A minibinder against bacterial holo-[acyl-carrier-protein] synthase

The binder covers a surface of bacterial holo-[acyl-carrier-protein] synthase made mostly of β-strands, together with a short loop at their edge. It is 63 residues long and faces the target with its first helix, parts of its own sheet and its C-terminal tail. Nothing here comes from a binding experiment: the structures and the outcomes are all computed.

Target sequence: MILGIGTDILEIKRIKKVFNSEKKLSRIFTEKEIFKSKGKIESLAGYFSSKESFSKALGTGIGEISFKDIEIKNTSLGKPYIKSEKLDKKIKEVFETKNNKVHLSITHSKEYVVTMVIIEGEYK

Starting binder sequence: SEDIIELILDEAKETFSTIDGVTFKDAEVFRSDDDPDTFEVIVRYITDDGEVKVMRATFTLPR

Predicted complex (target, then binder):
């Protein structure tokens, strides 16, 4: 069943102002995310929006779970996903569930990035 | 604009396509009557037991 839904929309060019220093980047993104972006602002905007959507789906905001804890990974075919032991434990704690799955989608236009996160699970 | 509505529709369809045991049926996206910067999303989907369910979400443009 769906436990939580998070959505986010960002104007890509506004993210340039946020990403104008290495210090700001390293507070939000992992080294793997920065490397994978290859300097493309659209990729970083997608990762940041995905972190916002996950935080909203979880319902706890950013705090114990940091932006860097919410790492956007890619399959061999390039599909983005969110999965870690820390995040799985937090989902189970918040919702008191088992067999949780996180569904992520990232869609771009020239001006915007849109993301959605759905947290799925089973009640104990 | 219509580009944003299509972007949100594509996003909702793509996200639901990843959920096992759920079949995407349709989605509607429209501007909120109360806030022109907010888009309301209604997704209809079918669960394994054949039940039609509705999910509601919002997307708000940054100011």
């Amino acid at each position: 069943m769906i436990l939580g839904i998070g959505t986010d929309i960002l104007e890509i060019k506004r993210i340039k102002k946020v990403f104008n220093s290495e210090k700001k980047l390293s507070r939000i993104f992992t080294e793997k995310e920065i490397f994978k972006s290859k300097g493309k602002i659209e990729s970083l905007a997608g990762y940041f929006s995905s972190k916002e959507s996950f935080s909203k789906a979880l319902g706890t905001g950013i705090g114990e779970i940091s932006f860097k804890d919410i790492e956007i990974k890619n399959t061999s075919l390039g599909k983005p996903y969110i999965k870690s032991e820390k995040l799985d434990k937090k989902i189970k704690e918040v919702f008191e569930t088992k067999n949780n799955k996180v569904h992520l989608s990232i869609t771009h236009s020239k001006e915007y990035v849109v993301t959605m996160v759905i947290i799925e699970g089973e009640y104990k | 604009s219509e580009d944003i509505i299509e972007l949100i529709l594509d996003e909702a369809k793509e996200t639901f396509s990843t959920i096992d045991g759920v079949t995407f049926k349709d989605a509607e996206v429209f501007r909120s009557d109360d806030d022109p910067d907010t888009f309301e999303v209604i997704v209809r989907y079918i669960t394994d037991d054949g039940e039609v369910k509705v999910m509601r979400a919002t997307f708000t443009l940054p100011r």

Each mutant is made from, and compared with, the current lead, which is at first the starting binder. Substitutions are always in the binder, and target residues are marked as such.

1. Glu11Tyr brings a large predicted loss. In the binder's helix, Glu11 hydrogen bonds to target Ser105, Thr107 and the Met116 backbone, and lies against target Val114 and Thr115. With tyrosine, the model cannot place the binder reliably, so there are no new contacts to interpret. The ring may be too big for this enclosed spot.

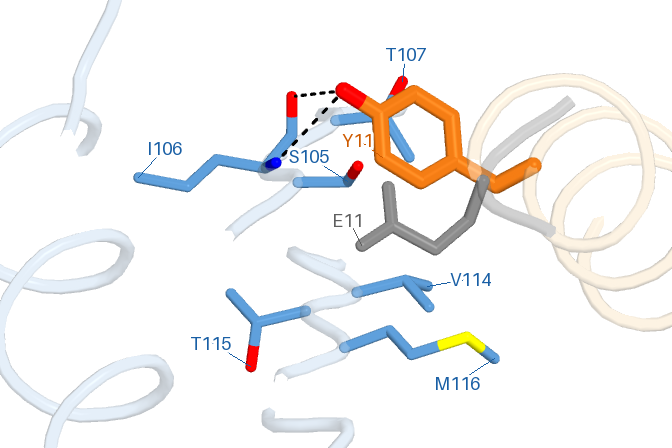
Glu11Tyr near target Ser105, Thr107, Val114 and Met116, with the old side chain gray, the new one orange and target residues blue. Throughout, dashed lines are the polar contacts of just the one model drawn; the text follows the consensus of the predictions, so the two can differ.

2. Lys53Arg leaves predicted affinity about where it was. Neither side chain makes a lasting contact with the target from this position in the binder's third strand, and the positive charge is preserved.

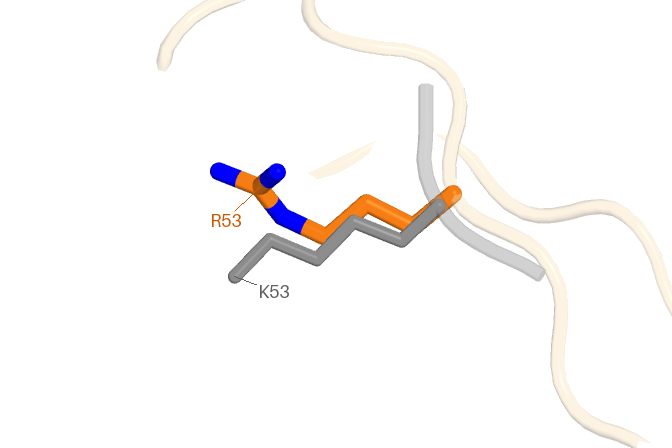
Lys53Arg, with no target residue near enough to be drawn.

3. Leu7Phe/Tyr45Trp/Phe59Trp/Thr60Asp is predicted to bind worse. On the helix, Phe7 gives up the leucine's contact with target Thr107. On the sheet, Trp45 extends to target Ile5, but Trp59 no longer reaches target Val114 and Met116, and Asp60 only grazes target Ile9 and Lys56. The larger rings may fit poorly, though no single substitution can be blamed.

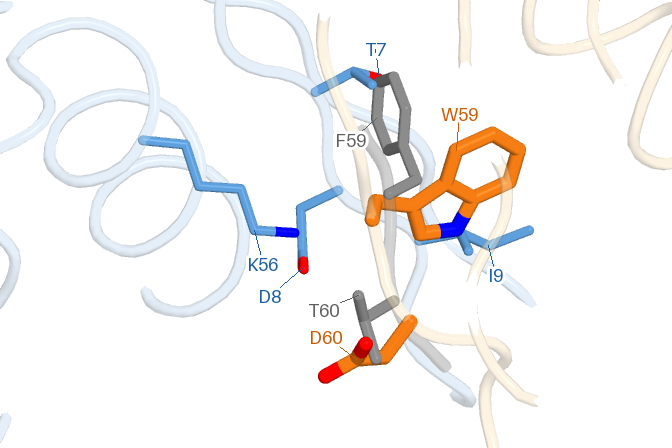
Phe59Trp and Thr60Asp near target Thr7, Asp8, Ile9 and Lys56, with the old binder overlaid on the new pose.

4. Glu11Ala gives a large predicted gain and becomes the current lead. The glutamate's side-chain contacts disappear, leaving a hydrogen bond from the Ala11 backbone to target Ser105. Nearby, the Leu7 backbone now bonds to target Thr107, and binder Ile8 meets target Val114. Burying a carboxylate beside nonpolar groups probably cost more than its hydrogen bonds repaid. Taken with the tyrosine result, this suggests that a small side chain lets the helix settle against the target's sheet.

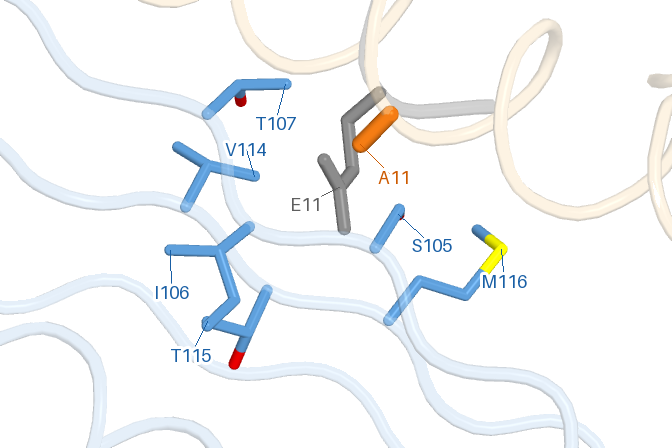
Glu11Ala facing target Ser105, Thr107, Val114 and Met116.

5. With Tyr45His, the modelled interface deteriorates. In the binder's second strand, histidine rests against target Ile2, which the tyrosine only brushes in the current lead. Elsewhere, the Leu7 backbone bond to target Thr107 and the Asp20 salt bridge to target Lys101 are lost. The local contact does not explain the result.

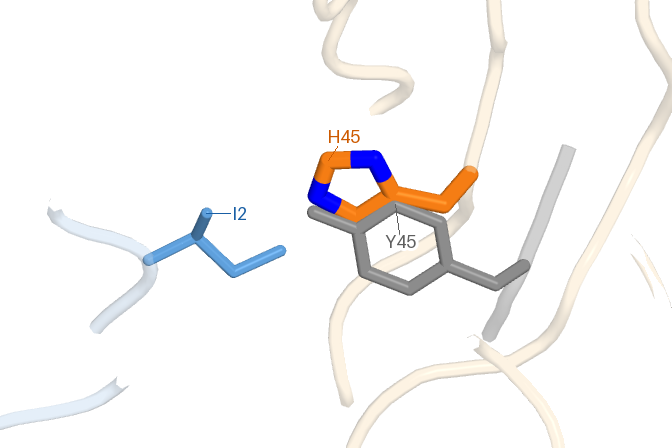
Tyr45His beside target Ile2.

6. Predicted affinity is lower for Ala11Leu/Thr15Tyr/Pro62Lys. Leu11 refills the space the glutamate occupied, and Tyr15 exchanges a hydrogen bond to target Ser105 for one to target Glu120. Binder Phe16 loses target Ile2 and Ile118, as though the added bulk displaces the helix. In the tail, Lys62 gives up the proline's contact with target Ile9 and sits near the like charge of target Lys56. Crowding and repulsion could both contribute.

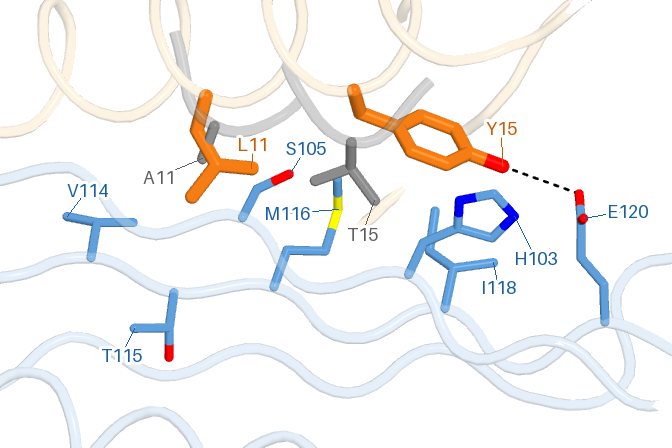
Thr15Tyr and Ala11Leu against target His103, Ser105, Val114, Met116, Ile118 and Glu120.

7. Thr15Ala makes no appreciable difference to predicted binding. This helix position loses its hydrogen bond to target Ser105 and its contact with target His103, but alanine still touches target Met116 and Ile118. Binder Ala12 also picks up target Met116. The threonine hydroxyl appears dispensable.

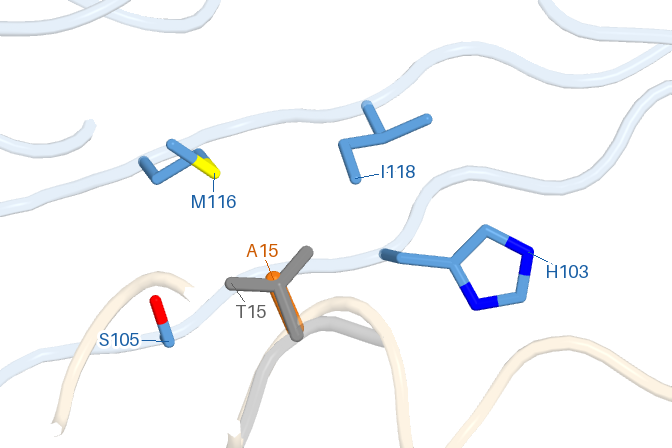
Thr15Ala near target His103, Ser105, Met116 and Ile118.

8. For Glu14Ala, predicted affinity is essentially unchanged. Glu14 lies against target Ser105, whereas alanine scarcely reaches it. Neither the length nor the charge of this helix side chain seems to matter much.

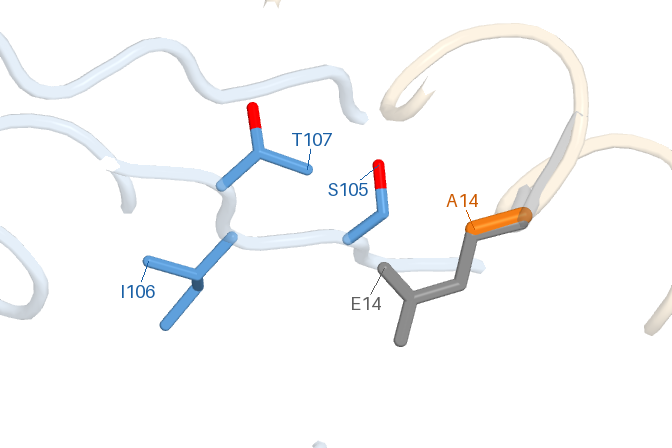
Glu14Ala beside target Ser105, Ile106 and Thr107.

9. Ile4Leu/Leu7Tyr/Leu61Phe is predicted to bind much worse. Leu7 nestles among target Thr107, His108, Tyr112 and Val114. Tyr7 keeps only Thr107 of these, shifts toward target Ser109 and loses the backbone hydrogen bond. Leu4 adds target Ile9, while Phe61 in the tail moves from that residue to target Tyr112. A poorly fitting ring at position 7 is a plausible cause, but it is not tested alone.

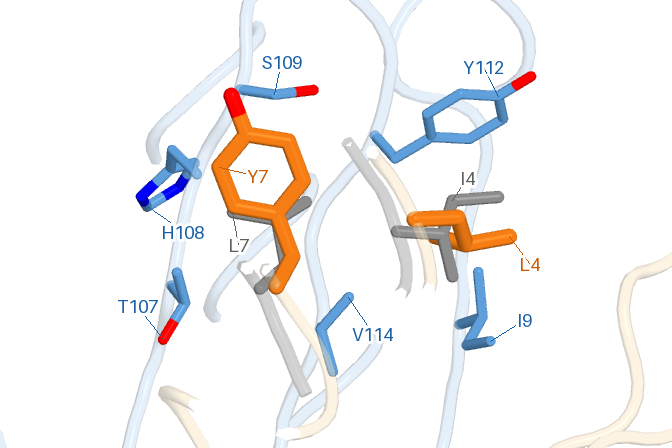
Leu7Tyr and Ile4Leu among target Ile9, Thr107, His108, Ser109, Tyr112 and Val114.

10. A large predicted loss follows from Leu7His/Ile8Leu/Thr15Ser/Pro62Asp. His7 keeps the backbone bond to target Thr107 but leaves target His108 and Tyr112, and Asp62 has no stable contact where proline met target Ile9. Leu8 adds target Thr7, and Ser15 adds a hydrogen bond to the backbone of target Met116, without rescuing the mutant. Polar groups replacing nonpolar ones at positions 7 and 62 may be responsible.

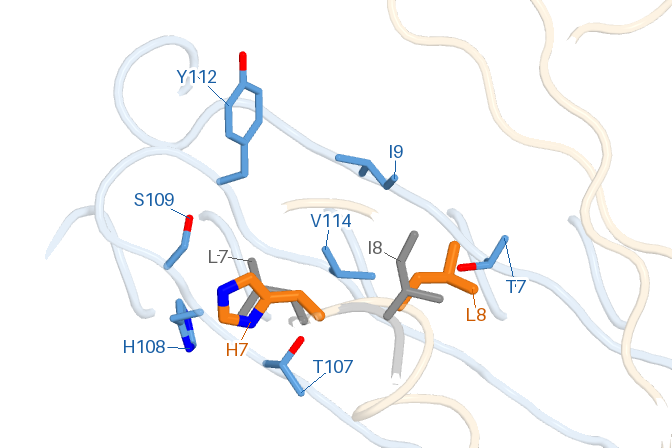
Leu7His and Ile8Leu near target Thr7, Thr107, His108, Tyr112 and Val114.

11. Leu61Asn is neutral for predicted binding. Asparagine rests on target Ile9 as leucine did, and binder Ile4 gains a contact with that residue while Pro62 loses one. This tail position apparently need not be hydrophobic.

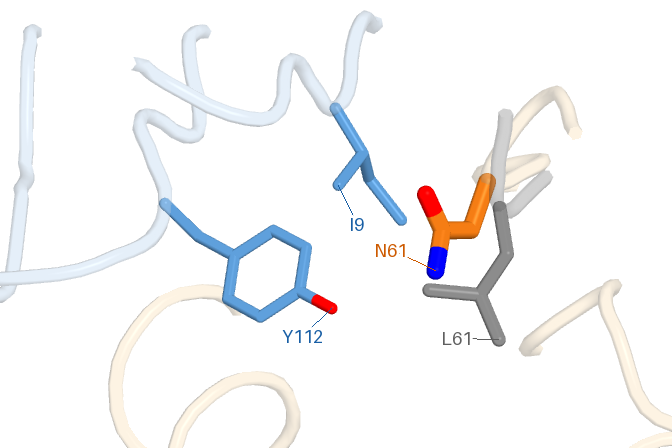
Leu61Asn near target Ile9 and Tyr112.

12. Ile8Leu/Glu14Asp/Arg63Lys is predicted to bind about as well as the current lead. Leu8 touches target Thr7 as well as Val114, and Asp14 hydrogen bonds to target Ser105. The terminal residue loses its backbone bond to target Arg14, and the Asp20 salt bridge and the Thr58 backbone bond to target Thr7 also go. These conservative changes may roughly cancel. Leu8 looks an unlikely main cause of the loss in mutant 10.

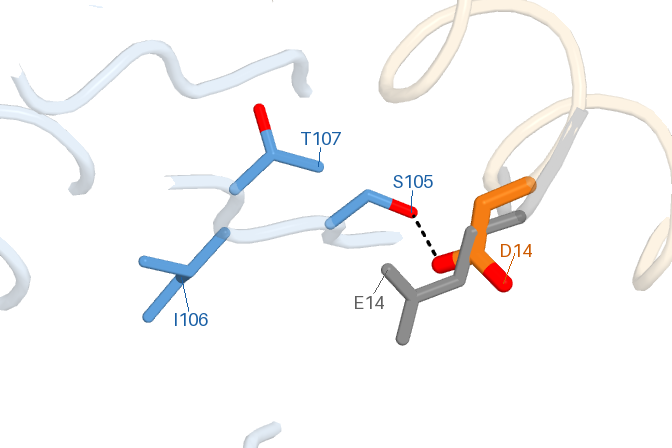
Glu14Asp beside target Ser105, Ile106 and Thr107.

13. Leu7Lys lowers predicted affinity. Lysine keeps the backbone bond to target Thr107 and adds a hydrogen bond to the backbone of target His108, but no longer packs against target Thr107 or Tyr112. This single substitution suggests that the site prefers leucine's branched, nonpolar shape, in keeping with the mutants that put phenylalanine, tyrosine or histidine here.

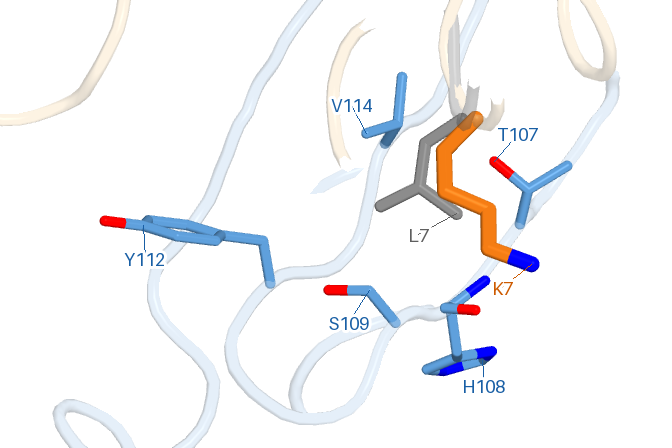
Leu7Lys among target Thr107, His108, Ser109, Tyr112 and Val114.

14. The modelled interface deteriorates with Ile4Ser/Met55Val/Phe59Leu. Ser4 hardly reaches target Tyr112, which the isoleucine leaned on. In the third strand, Val55 adds target Ile2, but Leu59 keeps only target Thr7, losing Ile9, Val114 and Met116. The backbone bonds from binder Leu7 and Thr58 go too. Reduced nonpolar coverage is a possible cause, although the shares cannot be separated.

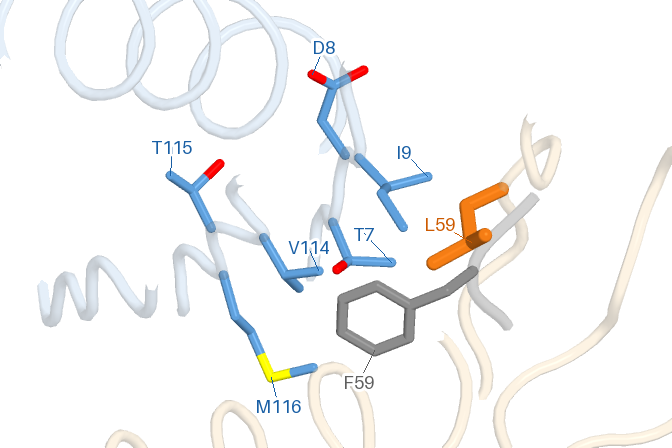
Phe59Leu near target Thr7, Ile9, Val114 and Met116.

15. Ile4Tyr/Glu14Gln/Asp20His/Arg56Met results in a predicted loss. Tyr4 touches target Ile9 and Tyr112, while Gln14 and Met56 make only glancing contacts. In the loop after the helix, His20 gives up the salt bridge to target Lys101. That bridge also vanishes in mutant 12 without a net penalty, so the contacts offer no clear explanation.

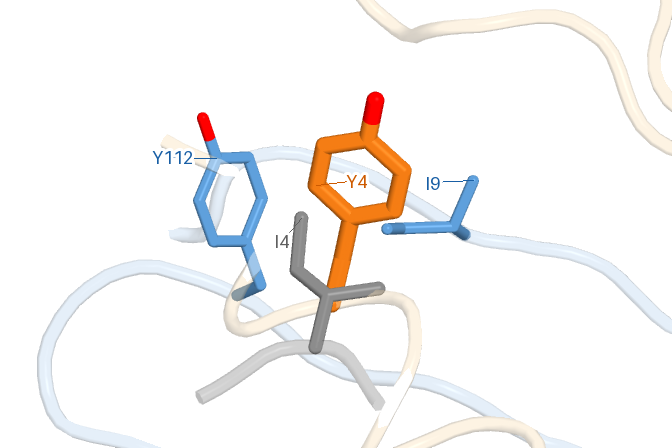
Ile4Tyr beside target Ile9 and Tyr112.

16. With Phe59Asn, predicted affinity holds steady. The ring's contacts with target Val114 and Met116 are lost, but the amide hydrogen bonds to target Thr7 and the backbone of target Ile9. Polar bonds to this strand may compensate for the lost packing, something neither tryptophan nor leucine provided in the earlier mutants.

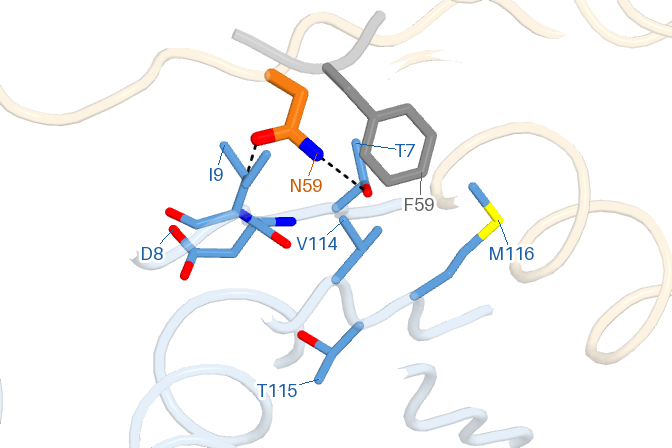
Phe59Asn near target Thr7, Asp8, Ile9, Val114 and Met116.

17. Thr60Val/Pro62Arg/Arg63Asn is predicted to bind better and becomes the current lead. Arg62 forms a salt bridge with target Asp8, lies against target Glu52 and makes a backbone-to-backbone hydrogen bond with target Ile9. Val60, like the threonine, only skims target Ile9, and Asn63 loses the bond to target Arg14. Arg62 is the likeliest contributor, though it is not isolated. Positive charge is no guarantee, since Lys62 in mutant 6 made no such bridge.

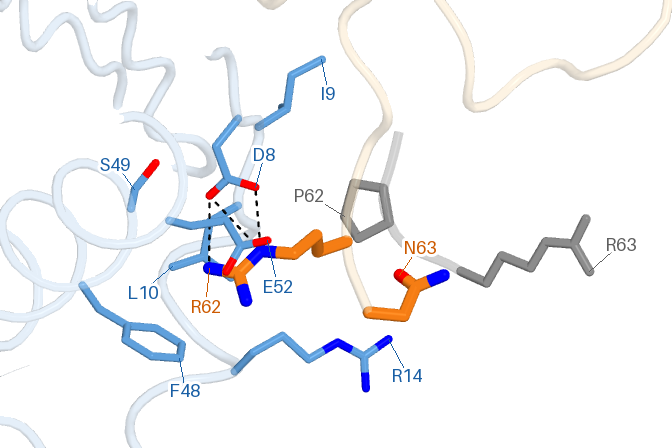
Pro62Arg and Arg63Asn near target Asp8, Ile9, Arg14 and Glu52.

18. Asp3Glu/Asp10Glu/Thr18Ala/Asp20Ser yields a predicted gain and takes over as the current lead. The longer Glu3 keeps the hydrogen bond to target Ser109 and adds packing against it and target Tyr112, despite remaining near the like charge of target Glu111. Glu10 reaches target Thr107 more fully, and Ala18 rests on target His103 instead of hydrogen bonding to it. Ser20 replaces the salt bridge with hydrogen bonds to target Lys101 and Glu120. Removing a carboxylate near Glu120 may help, but the credit belongs to the set.

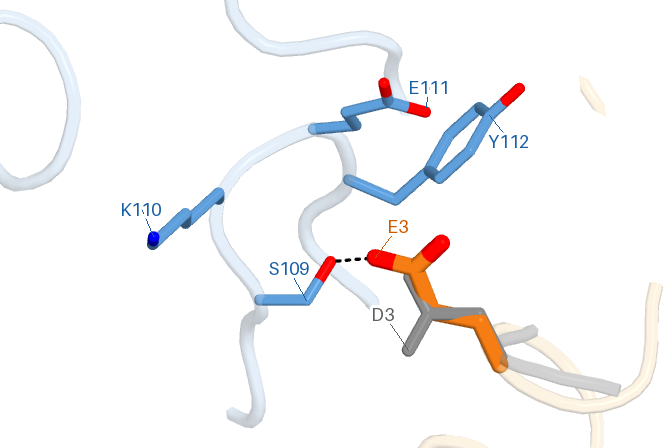
Asp3Glu near target Ser109, Lys110, Glu111 and Tyr112.

19. Ile19Val leaves the modelled interface about as good as before. The shorter loop side chain keeps target Ile118 but loses target Ile2 and Glu120. Binder Phe16 gains target Met116, which may make up the difference.

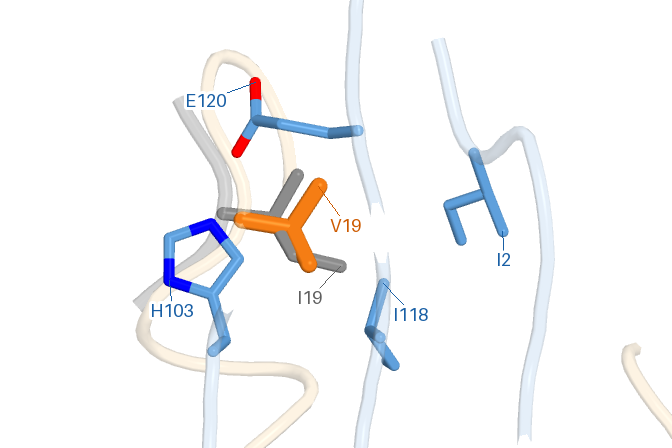
Ile19Val near target Ile2, His103, Ile118 and Glu120.

The best design is mutant 18, which carries Asp3Glu/Asp10Glu/Glu11Ala/Thr18Ala/Asp20Ser/Thr60Val/Pro62Arg/Arg63Asn. It shows a large predicted gain over the starting binder, and its interface is modelled with confidence. Arg62 retains its backbone bond to target Ile9, but the salt bridge to target Asp8 is not among the final contacts.

Final binder sequence: SEEIIELILEAAKETFSAISGVTFKDAEVFRSDDDPDTFEVIVRYITDDGEVKVMRATFVLRN

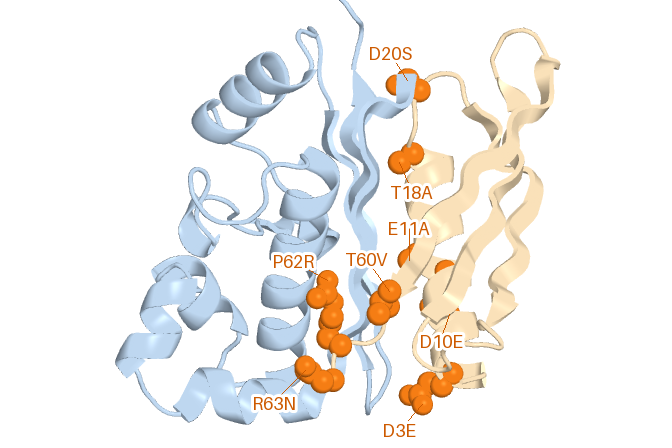
The final complex, with the target pale blue, the binder pale orange and the side chains that differ from the start shown as orange spheres.

For this target, the predictions favor a helix lying close against the sheet. The clearest preferences are alanine at binder position 11, facing target Ser105, Val114 and Met116, and leucine at position 7, among target Thr107, His108, Tyr112 and Val114. Around them, binder Ile4 and Ile8 cover target Ile9, Tyr112 and Val114, while Thr15, Phe16 and Ile19 cover target Ile2, Met116 and Ile118. Position 59 accepts either phenylalanine for packing or asparagine for hydrogen bonding, and positions 14, 15, 19 and 61 tolerate smaller side chains.

At the edges, the predictions favor a tail with Arg62 bonded to the backbone of target Ile9, glutamates at positions 3 and 10, Ala18, and Ser20 between target Lys101 and Glu120, all supported only in combination. They argue against bulk or buried charge at position 11, lysine and probably rings at position 7, and histidine in place of Tyr45. An added hydrogen bond is not enough reason to keep a side chain that fits poorly.